The target is a CdiI immunity protein domain-containing protein from an unclassified Devosia.

Target sequence: MIQSRAPKIFYKFADNVRDATPNYDSSNEEMILWGLSKFYGSNRQAELLELATCLRQMLGGQFTDEELNRFYTASDANIKYSDPSLLRAFLDDAVVIVERELT

Starting minibinder sequence: VSENELRVIDDDDRGRLDEQVFFALGGRFIRVTVTELGPNYVIYRPDSPASYAELKAAFRAREASDPNFRVEVAE

This is the structural model for those sequences.
């Protein structure tokens, strides 16, 4: 299945992460928490739920690593992945952390 | 391609000339600058010889497993 773009909430999250400015030894969790910190105000819970739903669907087995990377490269993010599998690992971590934030 | 630079062939995620970006390598990030944009390639310059060596090794590993990924380096 070929899809030209991911849902808008995915790109909002990905664009939020771009300002994180990682250090050499920064972790996925640090970057993810930074991106989530940009969802605030009365809409935060609704947006985090929307993001969690989006990420679970994208990670549900219908997309290859390369397809996920193509969705991601359409964002304004300034982090690139040397291997597409590393993006999937980042998004897997993001689901865990977002769901933790929702509970 | 100059010394300490890496040319990625057919890079769909091209960036902008002189932009600083970060390559994630699984537990670490390497800052690079986009030093050249060609019709079918991008050239990146990492911040140091050590980060160059590390990114080059990551790109070579991917090149070995992905027939559509190519990187060129100075001799």
């Amino acid at each position: 299945m070929i899809q030209s773009r991911a849902p808008k909430i995915f790109y909002k999250f990905a664009d939020n992460v771009r300002d994180a400015t990682p250090n050499y030894d920064s972790s996925n969790e640090e970057m993810i928490l930074w991106g989530l910190s940009k969802f605030y105000g009365s809409n935060r819970q609704a947006e985090l739920l929307e993001l969690a739903t989006c990420l679970r669907q994208m990670l549900g087995g219908q997309f290859t690593d390369e397809e996920l990377n193509r969705f991601y490269t359409a964002s304004d993010a300034n982090i690139k992945y040397s291997d597409p599998s590393l993006l999937r690992a980042f998004l897997d971590d993001a689901v865990v952390i977002v769901e933790r934030e929702l509970t | 391609v100059s010394e300490n630079e890496l040319r990625v062939i057919d890079d769909d995620d091209r960036g902008r000339l002189d932009e600083q970006v970060f390559f994630a390598l699984g537990g670490r990030f390497i800052r690079v600058t986009v030093t050249e944009l060609g019709p079918n390639y991008v050239i990146y310059r990492p911040d140091s010889p050590a980060s160059y060596a590390e990114l080059k090794a990551a790109f070579r590993a991917r090149e070995a497993s992905d027939p559509n990924f190519r990187v060129e380096v100075a001799e």

All structures and effects described here are a model's predictions, plausible but untested by experiment.

## Mutant 1

What does Arg14Phe/Arg16Lys/Phe29Val do to the starting binder, our first reference? The arginines graze the target's Lys80 and Asp76, respectively, while Phe29 rests against its Pro22, Ser26 and Ile79.

Predicted binding is weaker. Val29 keeps a backbone hydrogen bond to target Tyr24 but no longer reaches Ser26 or Ile79. The smaller side chain may underfill this site, though the other mutations could share the blame.

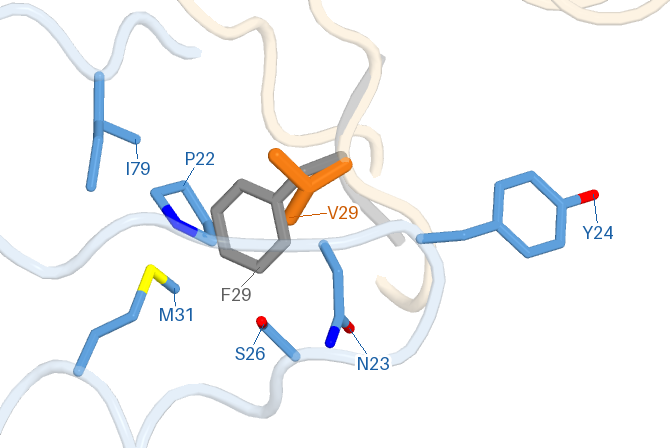
Phe29Val near target Pro22, Tyr24, Ser26 and Ile79, with the old side chain gray, the new one orange and target residues blue. These views use one predicted model apiece and draw its polar contacts as dashes; the text goes by what most predictions agree on, which may be fewer bonds.

## Mutant 2

How does Ala24Met/Phe29Ile/Glu54Val fare? Binder Ala24 pairs its backbone with the target's Lys80 and Ser82, Phe29 covers the patch just described, and Glu54 hydrogen-bonds to target Tyr24.

This mutant is far less likely to bind, by the model, which cannot place it reliably. Losing Phe29's ring and Glu54's carboxylate may both hurt, but neither is tested alone.

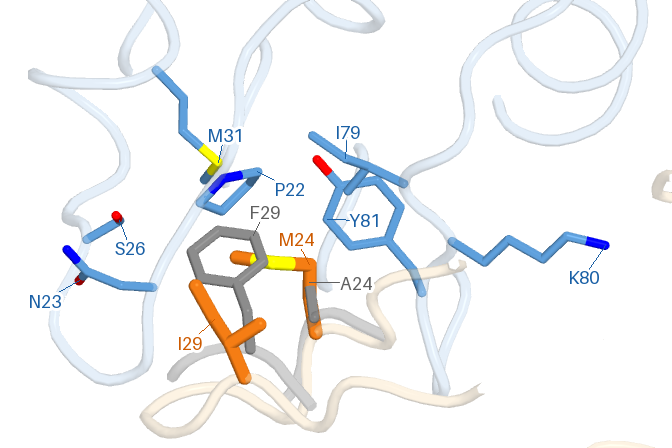
Ala24Met and Phe29Ile near target Pro22, Ile79, Lys80 and Tyr81.

## Mutant 3

What about Ala24Gln/Leu25Val/Arg28Lys? In the binder, Ala24 lies against target Tyr81, Leu25 against Ser82 and Arg28 against Tyr24.

Predicted binding is essentially unchanged. Gln24 preserves the backbone pairing and adds a hydrogen bond to target Asn28, Lys28 forms a salt bridge with target Asp25, and Val25 only brushes Ser82 and Leu86. Gains and losses may cancel.

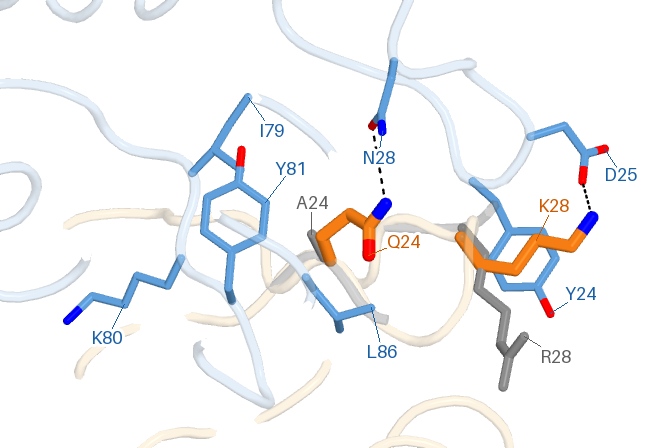
Ala24Gln and Arg28Lys near target Tyr24, Asp25, Asn28 and Tyr81.

## Mutant 4

And Arg28Lys alone, at the binder loop position that leans on target Tyr24?

It outperforms in silico and becomes the reference. Lysine keeps the positive charge and leans on the same ring, so the contacts do not explain the gain.

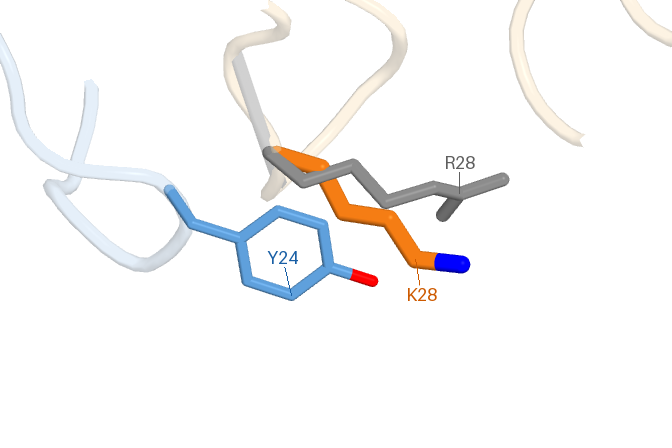
Arg28Lys beside target Tyr24.

## Mutant 5

What follows from Asp12Asn/Phe23Ile/Ala74Pro in the binder? Asp12 forms a salt bridge with target Arg70, Phe23 packs against target Lys80, and Ala74 makes no lasting contact.

The mutant underperforms in silico. Neutral Asn12 only grazes the target's Arg70 and Thr73, Ile23 touches its Lys80 and Ser82, and Pro74 stays off the interface. The lost salt bridge or the proline's restricted backbone could be responsible.

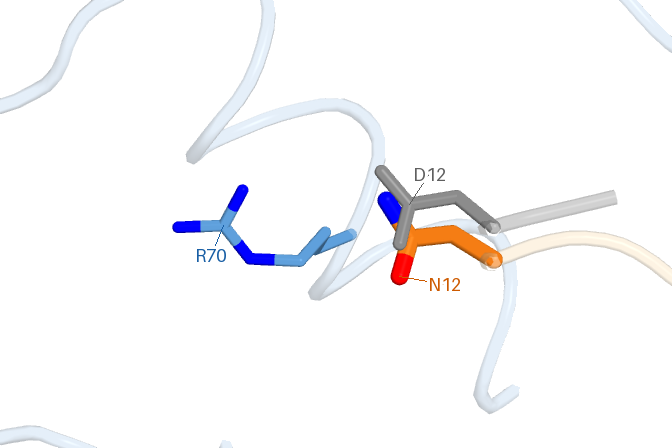
Asp12Asn beside target Arg70.

## Mutant 6

How does Asp12Asn/Arg14Lys compare? Asp12 pairs with target Arg70, and binder Arg14 makes a backbone hydrogen bond to target Lys80.

Binding is predicted to weaken. Asn12 has no stable contact and Lys14 hardly reaches Lys80, suggesting that this binder loop has loosened its hold.

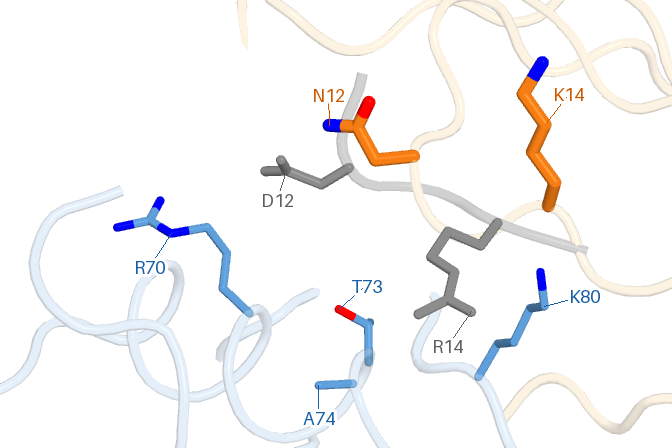
Asp12Asn and Arg14Lys near target Arg70, Thr73, Ala74 and Lys80.

## Mutant 7

What happens with Asp12Asn/Asp13Val/Phe23Ile? The binder's aspartates form salt bridges with the target's Arg70 and Lys80, respectively, and Phe23 also touches Lys80.

Predicted binding is stronger, making this the new reference. Asn12 now packs against the target's Arg70 and Thr73 and hydrogen-bonds to Thr73, which Val13 just brushes. Binder Arg14 gains contact with Thr73 and the backbone of target Ala74, while Ile23 spans Lys80 and Ser82.

Mutant 5 also carried Asn12 and Ile23, so their value appears to depend on context. Val13 may let the loop settle against the target's helix, or Pro74 may have masked a benefit earlier.

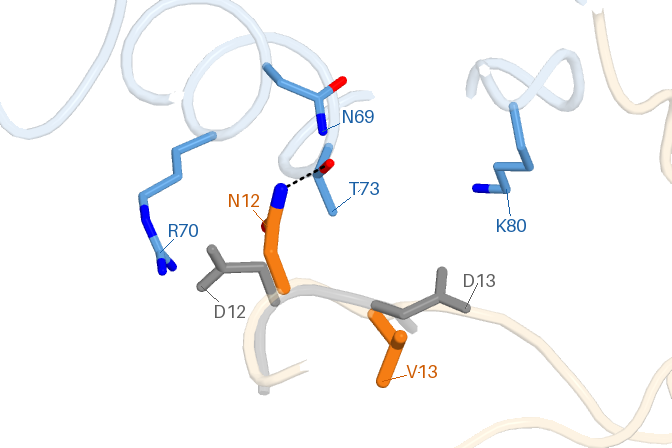
Asp12Asn and Asp13Val near target Arg70, Thr73 and Lys80.

## Mutant 8

Where does Gly27Gln/Lys28Arg/Arg62Gln lead? Binder Gly27 skims target residues 24 to 26, Lys28 rests on Tyr24, and Arg62 hydrogen-bonds to the target's Ser82 backbone while touching Pro84.

It greatly underperforms in silico, with no credible bound arrangement. The mutant undoes the helpful Arg28Lys, replaces a flexible loop glycine and removes Arg62's charge, and any of these could contribute.

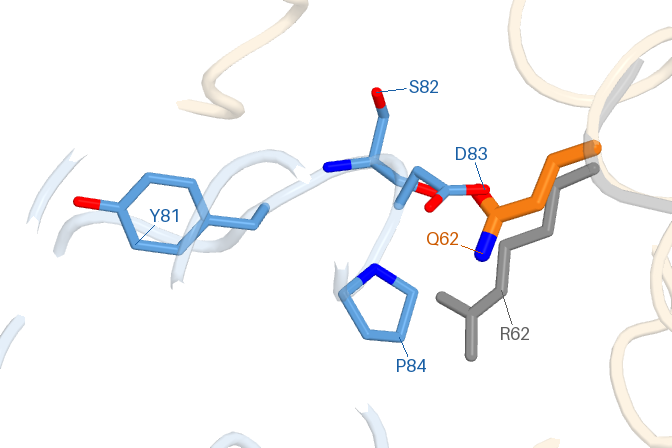
Arg62Gln, laid onto the reference's pose, near target Ser82, Asp83 and Pro84.

## Mutant 9

What is the effect of Ala24Phe/Arg62Gln? Binder Ala24 sits against target Tyr81, and Arg62 reaches the target's Ser82 and Pro84.

Predicted binding is much weaker. Phe24 keeps the backbone pairing and touches the target's Asn28, Tyr81 and Leu86, but Gln62 loses Pro84, and the binder's Asn12 and Arg14 lose packing against Thr73. Arg62Gln is shared with mutant 8, which makes it a suspect, although the bulky ring could also shift the binder.

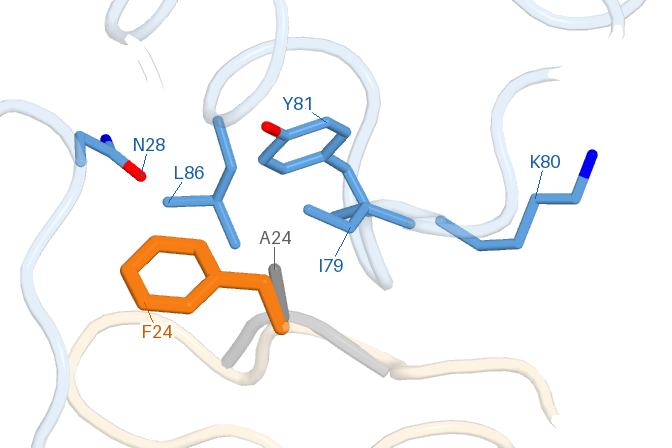
Ala24Phe near target Asn28, Tyr81 and Leu86.

## Mutant 10

Does Gln20Glu matter, at a binder strand position that only grazes target Asn78?

The mutant performs on a par with the reference in silico and is not kept. Glu20 is just as peripheral, which probably explains why the added charge makes little difference.

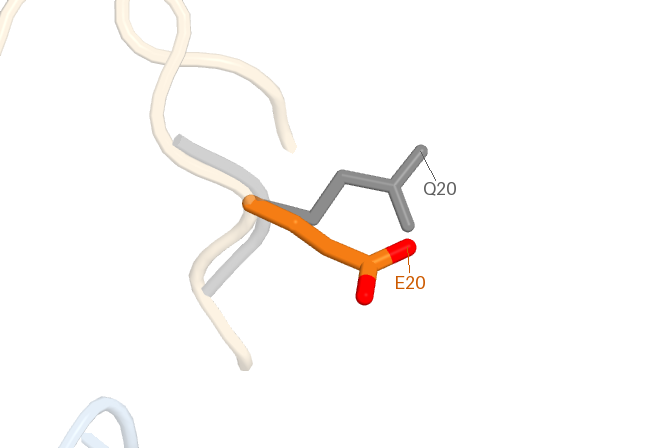
Gln20Glu, with no target residue close enough to draw.

## Mutant 11

What comes of Asn12Ala/Phe22Met/Gly26Glu? Binder Asn12 hydrogen-bonds to target Thr73, Phe22 packs against the target's Thr21 and Pro22, and Gly26 skims its Leu86.

By the model, binding becomes much less likely. Ala12 cannot make the side-chain hydrogen bond, Met22 keeps its backbone pairing but loses Thr21, and Glu26 gains nothing. The damage may well be spread over several sites.

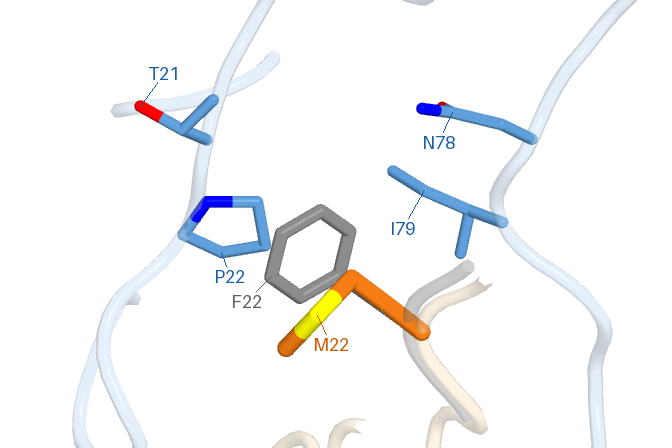
Phe22Met near target Thr21, Pro22, Asn78 and Ile79.

## Mutant 12

How does the binder take Arg14His/Arg16Glu/Glu54Tyr? Arg14 hydrogen-bonds to the backbone of target residues 73 to 75 and pairs with Asp76. Arg16 sits near the like-charged target Arg18, and Glu54 bonds to target Tyr24.

Predicted binding falls sharply, and no dependable complex emerges. Any charge relief from Glu16 seems outweighed, perhaps because histidine lacks arginine's reach or because tyrosine cannot stand in for Glu54.

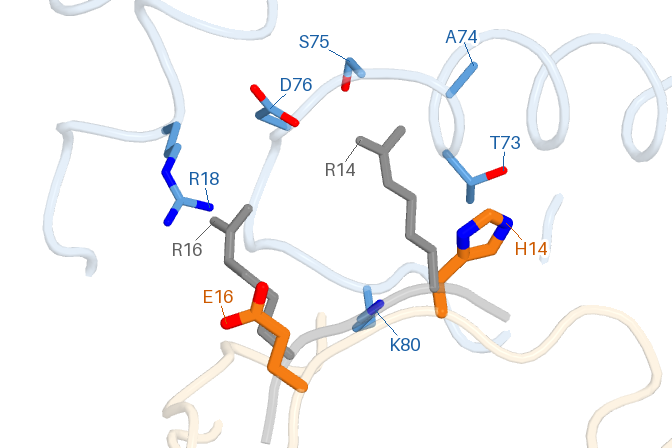
Arg14His and Arg16Glu near target Arg18, Thr73, Ala74, Ser75 and Asp76.

## Mutant 13

What does Asn12Arg/Ile30Leu bring? Binder Asn12 nestles against the target's Arg70 and Thr73, while Ile30 touches its Tyr24.

The mutant underperforms badly in silico. Leu30 still touches Tyr24, but Arg12 trades asparagine's contacts for a salt bridge with target Glu66, and binder Arg14 loses its bond to the target's Ala74 backbone. A long, positive side chain beside Arg70 may unsettle the loop.

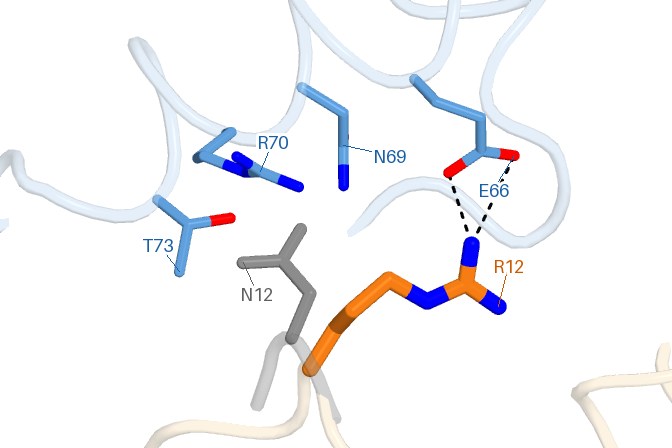
Asn12Arg near target Glu66, Arg70 and Thr73.

## Mutant 14

What if Lys28Glu reverses the charge of the binder residue resting on target Tyr24?

Predicted binding is far weaker, and the model finds no convincing placement. Repulsion from the neighboring target Asp25 is a plausible cause, consistent with lysine and arginine both being tolerated here.

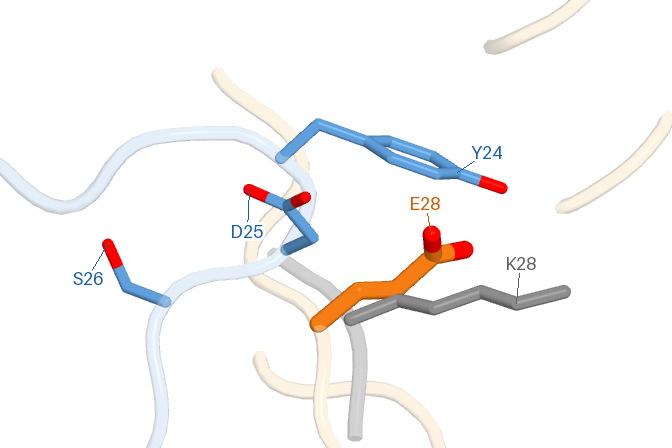
Lys28Glu, laid onto the reference's pose, near target Tyr24, Asp25 and Ser26.

## Mutant 15

Can Ser51Arg/Ser65Lys make a difference, when neither serine in the binder's helix has a persistent target contact?

This mutant is more likely to bind, by the model, and takes over as the reference. Arg51 packs against target Tyr24, and Lys65 forms a salt bridge with target Asp83. The longer side chains seem to extend the interface at its edges, though their separate contributions are unknown.

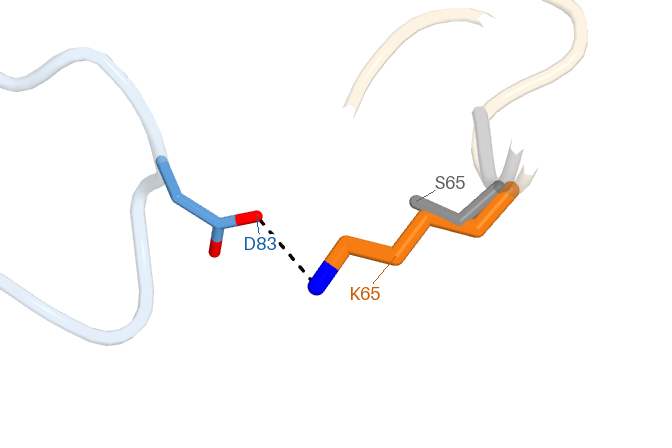
Ser65Lys beside target Asp83.

## Mutant 16

What results from Asn12Asp/Arg14Lys/Lys28Arg? Binder Asn12 hydrogen-bonds to target Thr73, Arg14 bonds to the target's backbone at Ala74 and Ser75, and Lys28 lies on its Tyr24.

It underperforms in silico. Asp12 regains the Arg70 salt bridge, but loses Thr73, and binder Asp11 gives up its own bridge to Arg70. Lys14 drops the backbone bonds, which arginine's broader guanidinium group probably makes more easily. Arg28 adds a hydrogen bond to Tyr24, yet it was already predicted to trail lysine in a direct comparison.

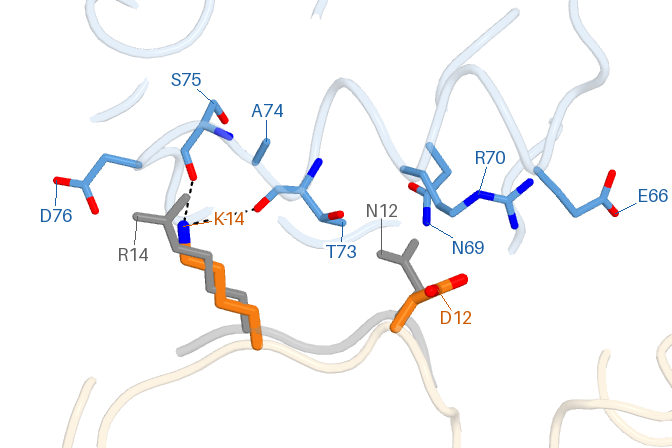
Asn12Asp and Arg14Lys near target Arg70, Thr73, Ala74 and Ser75.

## Mutant 17

How much does Phe22Leu change? Binder Phe22 packs against the target's Thr21, Pro22 and Asn78 and pairs its backbone with Asn78 and Lys80.

Predicted binding is much weaker. Leu22 keeps the pairing and Pro22 and picks up Ile79, but loses packing against Thr21 and Asn78. Methionine also lost Thr21, so the site probably needs a broad, flat ring rather than just a hydrophobic side chain.

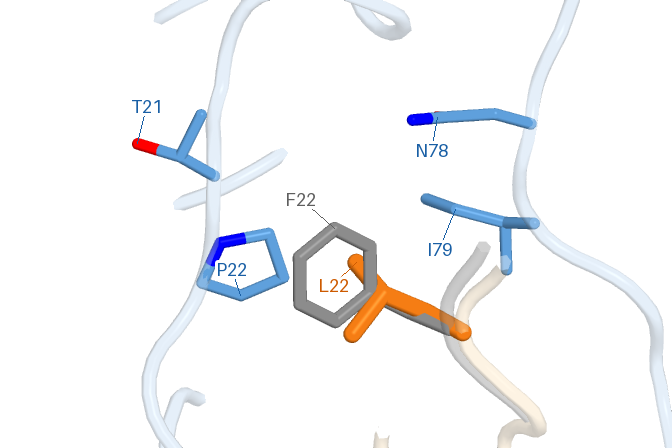
Phe22Leu near target Thr21, Pro22, Asn78 and Ile79.

## What the predictions favor

The best design is mutant 15, which carries Asp12Asn/Asp13Val/Phe23Ile/Arg28Lys/Ser51Arg/Ser65Lys and is predicted to bind far more strongly than the starting binder.

Its sequence: VSENELRVIDDNVRGRLDEQVFIALGGKFIRVTVTELGPNYVIYRPDSPARYAELKAAFRAREAKDPNFRVEVAE

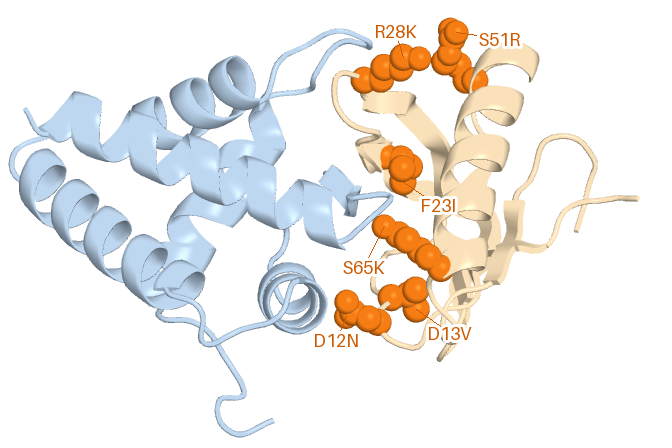
The final complex, with the target pale blue, the binder pale orange and side chains that differ from the start as orange spheres.

The predictions favor a binder strand whose residues 22 and 24 pair through the backbone with the target's Asn78, Lys80 and Ser82. Beside it, phenylalanines at binder positions 22 and 29 cover the surface around target Pro22. The evidence is direct for Phe22, whereas Phe29 was only replaced alongside other mutations.

Target Tyr24 is a second anchor, surrounded by the binder's Lys28, Ile30, Arg51 and hydrogen-bonding Glu54 and paired with the backbone of Phe29. Near target Thr73, the model prefers a small polar Asn12, in company with Val13, and an Arg14 that reaches the target's backbone. Long, positive side chains at binder positions 62 and 65 suit the edge formed by target Glu66 and Ser82 to Pro84.

The predictions argue against aliphatic replacements for the binder's Phe22 and Phe29 and against negative charge at position 28. With less certainty, they disfavor giving up Arg14, Glu54 or Arg62. An added salt bridge is not enough to improve predicted binding when it comes at the cost of close packing and hydrogen bonds.